User: The target is the GIN domain-containing protein from Sphingomonas aerolata.

Target sequence: MKGMRLDLAVSGAGSLAVKDAQADQLNATVIGTGRMTLAGRSARARLTVSGPGLIDATALAVDDLVVMQDGVGETRASARRTAQVTNSGAGSVTVAGTAACTVRAAATGPVICGR

Starting binder: SDSDDNLELELEKDPETGEVDAKIRLIDNKVDLKEEKKRVKKAQKKFPQVKINVKVDEGGNPTLELEFLPQ

Model: All structures and effects discussed here come from computation, not from experiment.

User: Can you tell me whether Pro62Asn, Leu64Phe and Phe68Tyr in the binder damage the interface?

Model: Yes, predicted binding suffers, so the starting design remains the reference. The binder's Phe68 lies against target Met4, Leu6, Val18 and Ala21. Tyr68 keeps only Met4 of these and reaches Gln22, perhaps because its hydroxyl suits that hydrophobic patch poorly. Asn62 loses proline's contact with target Gly14, while Phe64 touches the same residues as leucine.

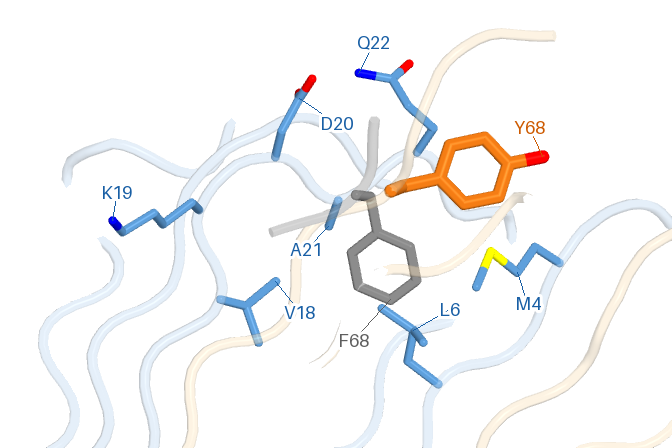
Phe68Tyr near target Met4, Leu6, Val18 and Gln22, with the old side chain gray, the new one orange and target residues blue. Here and below, any dashes link polar atoms that lie close in one sampled model; a bond that most other predictions lack is treated as absent in the text.

User: Is the binder worse than the reference after Ile24Met, Glu67Pro and Phe68Met?

Model: Yes, it is predicted to bind far worse, with no reliable bound structure. In the reference, all three positions lie in strands that pair with the target. Proline lacks a backbone NH and may distort its strand, though the methionines could also disturb hydrophobic packing.

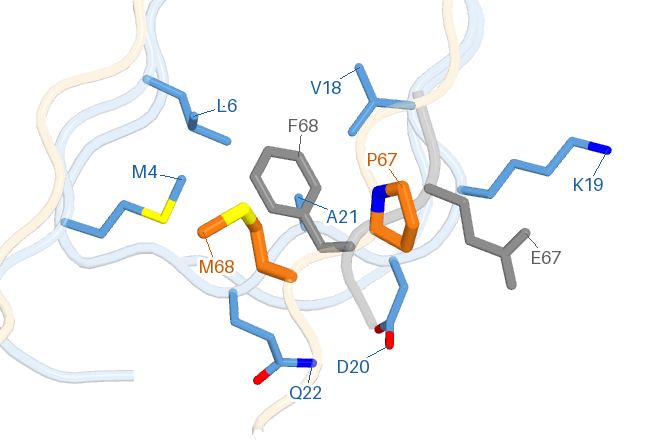
Phe68Met and Glu67Pro with target Met4, Leu6, Val18, Lys19 and Asp20.

User: Would you expect Asp21Ala and Pro62Ala to help the binder engage the target?

Model: No, they should hinder engagement, and the mutant's placement is uncertain. The binder's Asp21 only grazes target Arg5, while Pro62 rests on target Gly14 and bonds to the Ser15 backbone. Losing the charge or the rigid ring could matter.

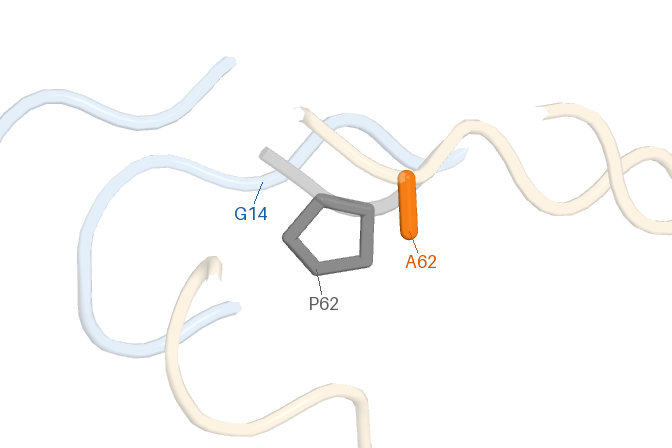
Pro62Ala beside target Gly14.

User: True or false: the Ile27Asp, Thr63Lys mutant binds less tightly than the reference.

Model: False; predicted binding is roughly equal, and the reference stays. Either residue at binder position 27 hardly reaches target Ser11. Lys63 loosens threonine's contact with target Ser15, apparently at little cost.

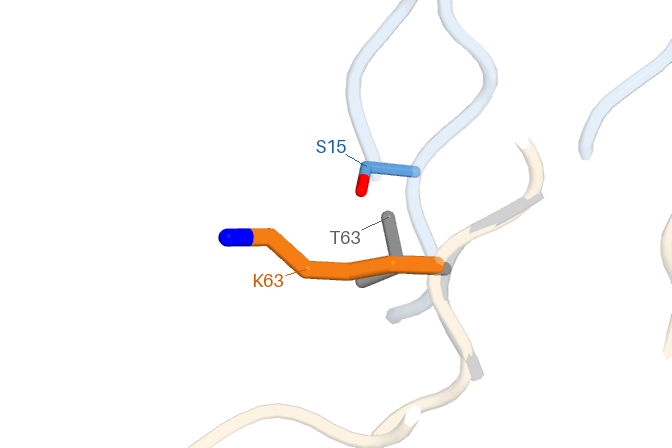
Thr63Lys beside target Ser15.

User: Is the Glu19Asn, Lys23Arg, Pro62Ser mutant predicted to bind more strongly?

Model: No, it appears comparable and is not kept. The binder's Asn19 trades contact with target Gly3 for Met4 and a hydrogen bond to the Lys2 backbone. Arg23 lies against target Asp7, as lysine does. Ser62 loses target Gly14 but keeps the backbone pairing, so proline seems replaceable here.

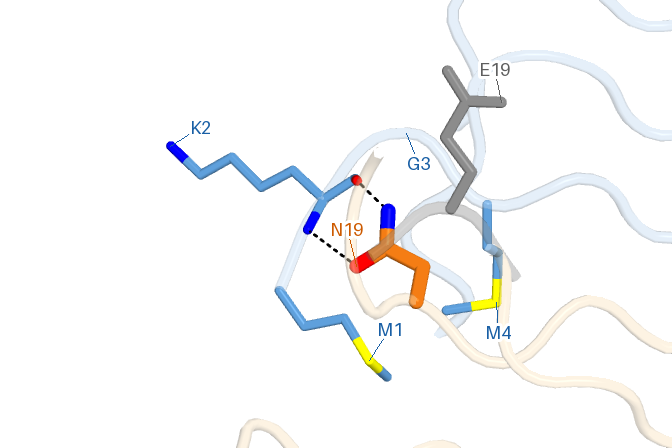
Glu19Asn near target Lys2, Gly3 and Met4, with the old binder overlaid on the new pose.

User: Do Lys23Tyr, Leu66Tyr and Phe68Leu damage the interface?

Model: No, binding likely holds, and the reference is unchanged. The binder's Tyr23 still meets target Asp7, and Tyr66 keeps target Val18 but loses Leu16. Leu68 retains target Met4 and adds Gln22, giving up the other contacts of phenylalanine. A new hydrogen bond from binder Asp21 to the target Arg5 backbone may help compensate.

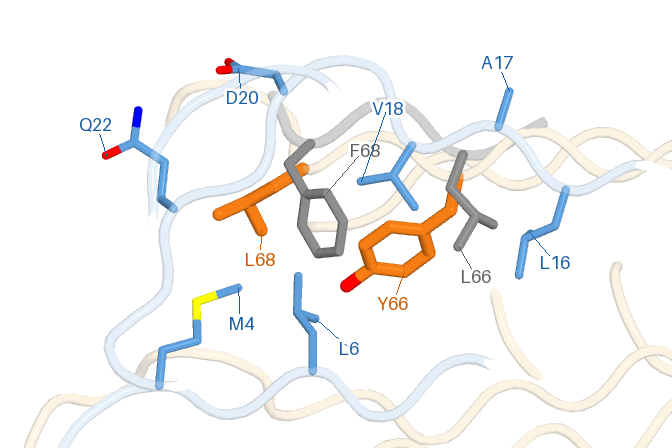
Leu66Tyr and Phe68Leu with target Met4, Leu6, Leu16, Val18 and Gln22.

User: Is the binder worse after Val20Leu, Ala22Asn and Ile27Gln?

Model: Yes, it is predicted to bind worse, and no dependable complex emerges. The binder's Val20 and Ala22 pair with the target backbone at Gly3, Arg5 and Asp7. Leucine and asparagine favor strands less than valine does and are bulkier than the residues they replace, which may upset that pairing.

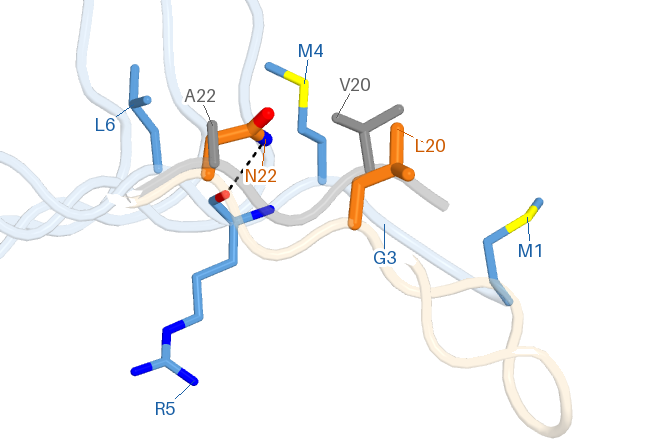
Ala22Asn and Val20Leu along target Gly3, Met4, Arg5 and Leu6.

User: Would you expect Arg25Glu and Thr63Ser to help?

Model: No, modelled engagement seems unaffected, so the reference stands. The binder's Ser63 makes a hydrogen bond to target Ser15, where threonine only packs, and Glu65 gains a salt bridge with target Lys19. Glu25 largely loses arginine's contact with target Ala9, possibly offsetting those gains.

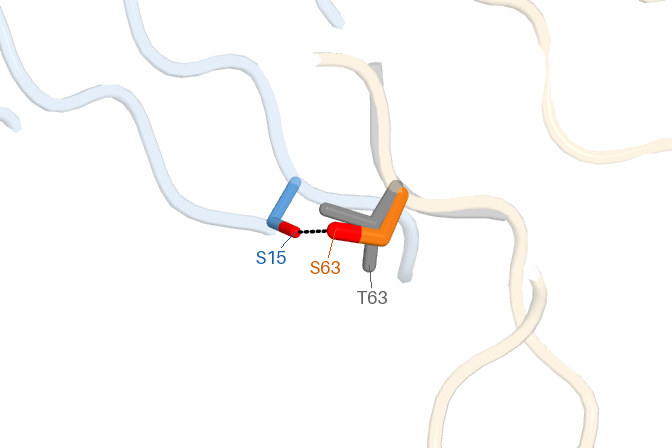
Thr63Ser next to target Ser15.

User: True or false: the Arg39Gln, Thr63Ser mutant binds less tightly than the reference.

Model: False; it is predicted to bind more tightly and becomes the reference. The binder's Ser63 again hydrogen-bonds to target Ser15. Binder Glu19 and Asp21 gain bonds to the target backbone, though Leu66 loses its packing. Position 39, in the helix, has no lasting target contact, so serine is the more direct explanation, but it is not tested alone.

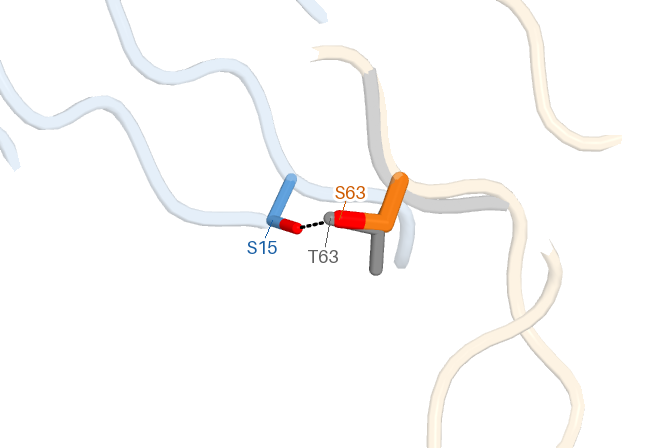
Thr63Ser with target Ser15.

User: Is the Asn6Gly, Asp28Ala, Leu66Ile mutant predicted to bind more strongly?

Model: Yes, it appears stronger, and all three substitutions carry forward. The binder's Ala28 gives up aspartate's hydrogen bond to the target Ala13 backbone but nestles against both Gly12 and Ala13. Ile66, a good strand former, restores contact with target Leu16. Either could help, while loop position 6 stays off the interface.

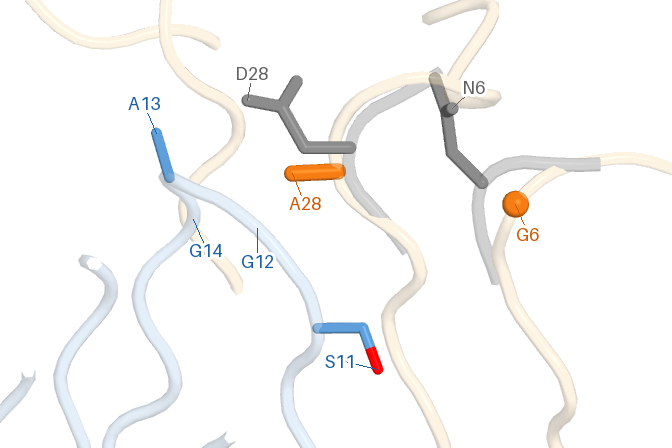
Asp28Ala and Asn6Gly, with target Ser11, Gly12, Ala13 and Gly14.

User: Can you tell me whether Glu16Arg and Arg25Glu damage the interface?

Model: Yes, binding likely suffers, so both are dropped. Binder position 16 makes no persistent contact, and Glu25 touches target Ala9 just as arginine does. The contacts do not explain the loss.

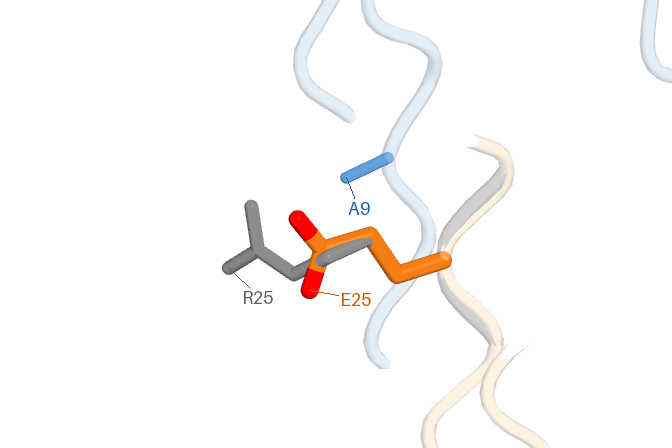
Arg25Glu beside target Ala9.

User: Is the binder worse after Ile24Tyr, Leu26Met and Pro62Leu?

Model: Yes, it is predicted to bind far worse. The strands still pair, the binder's Tyr24 still meets target Leu8, and Met26 even adds target Val10 and Ser15. However, Leu62 loses target Gly14, and binder Asp21 loses its bond to target Arg5. Crowding by larger side chains is plausible, though the contacts alone do not account for so large a drop.

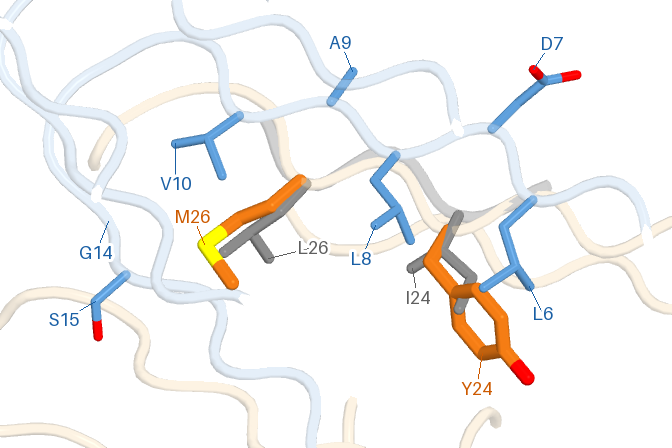
Leu26Met and Ile24Tyr near target Leu8, Val10, Gly14 and Ser15.

User: Would you expect Glu19Met to help?

Model: Yes, it should help, and this mutant becomes the reference. The binder's Glu19 touches target Met4, whereas Met19 covers both Gly3 and Met4. As the only substitution, it earns the credit, probably because a flexible, uncharged side chain suits this nonpolar surface better than a carboxylate.

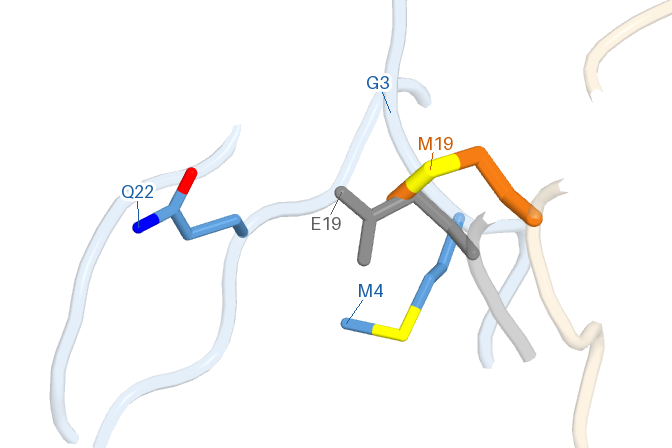
Glu19Met with target Gly3, Met4 and Gln22.

User: True or false: the Val20Trp, Ile27Leu, Ala28Leu mutant binds less tightly than the reference.

Model: True, predicted binding is much weaker. The binder's Trp20 gains contacts at target Met1 and Met4 and along the backbone, and Leu27 settles against target Ser11. But Leu28 loses alanine's fit against target Gly12 and Ala13, and binder Asp21 and Pro62 lose contacts too. That target loop may leave too little room for leucine, though tryptophan could share the blame.

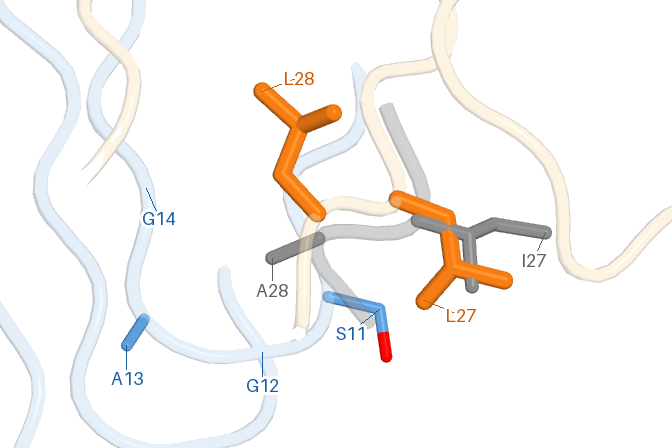
Ala28Leu and Ile27Leu near target Ser11, Gly12, Ala13 and Gly14.

User: Is the Lys23Ala, Leu26Glu, Glu65Phe mutant predicted to bind more strongly?

Model: No, it appears far weaker and docks differently. The binder's Leu26 normally pairs with target Ala9 and Ser11 and covers Gly14; Glu26 ends up near target Asp20, another negative charge. Ala23 leaves target Asp7, and Phe65 lands on target Ala9. Putting a charge at a nonpolar site may disfavor the original arrangement.

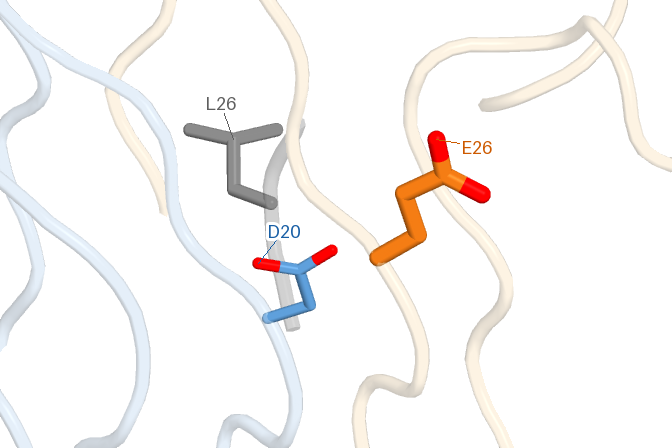
Leu26Glu near target Asp20, with the old binder overlaid on the new pose.

User: Do Leu26Glu, Pro62Thr and Phe68Ser damage the interface?

Model: Yes, predicted binding suffers greatly, and there is no trustworthy pose. The binder's Leu26 and Pro62 both cover target Gly14, and Phe68 covers target Met4, Leu6 and Val18. Polar replacements probably strip hydrophobic packing from both ends of the interface.

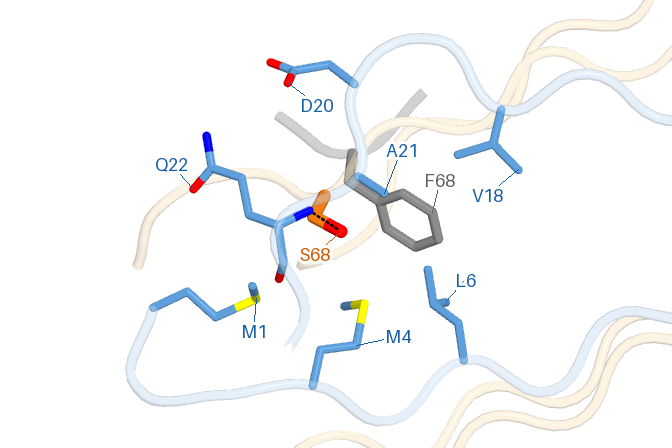
Phe68Ser with target Met4, Leu6 and Val18.

User: Is the binder worse after Ile24Val and Glu35Lys?

Model: No, it is predicted to bind better, and both are kept. Like isoleucine, the binder's Val24 pairs with target Asp7 and Ala9 and touches Leu8. Lys35, in the helix, makes no stable contact. The unchanged contacts leave the gain unexplained, though valine may fit more easily.

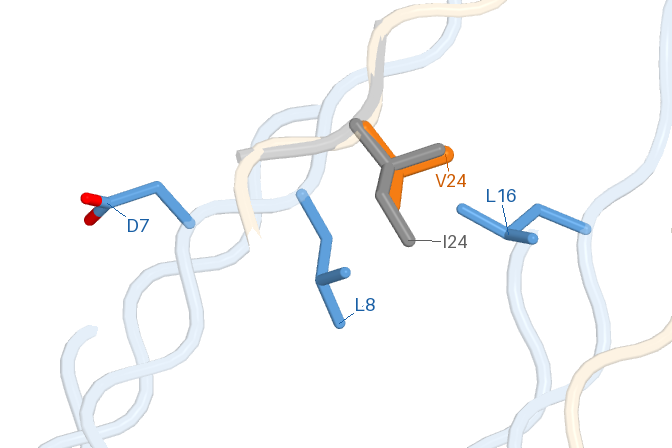
Ile24Val with target Asp7, Leu8 and Leu16.

User: Which design is best overall?

Model: That last mutant, which is predicted to bind far better than the start and has a confidently modelled interface. It carries Asn6Gly, Glu19Met, Ile24Val, Asp28Ala, Glu35Lys, Arg39Gln, Thr63Ser and Leu66Ile.

Final binder: SDSDDGLELELEKDPETGMVDAKVRLIANKVDLKKEKKQVKKAQKKFPQVKINVKVDEGGNPSLEIEFLPQ

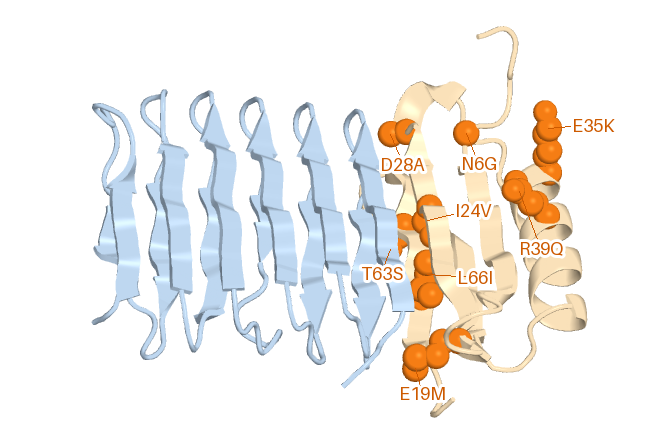
The final complex, with the target pale blue, the binder pale orange and side chains that differ from the start as orange spheres.

User: What does this target want from a binder?

Model: The predictions favor two binder strands pairing backbone to backbone with the target: positions 22 to 28 along target Arg5 to Ser11, and 62 to 68 along target Ser15 to Lys19.

They favor mostly nonpolar packing around this pairing: binder Met19 on target Gly3 and Met4, compact Val24 on Leu8, Leu26 and Pro62 on Gly14, Leu64 and Ile66 on Leu16, and Phe68 on Met4, Leu6 and Val18. Small residues seem to suit binder positions 22 and 28. Polar support comes from binder Ser63 at target Ser15 and from binder Asp14 and Asp21 at target Arg5. Binder positions 23 and 27 appear more tolerant.

The predictions argue against glutamate at binder position 26, extra bulk at 20, 22, 24 or 28, proline at 67 and polar groups at 68. These warnings come from combined substitutions, and only Met19 has a predicted benefit established on its own.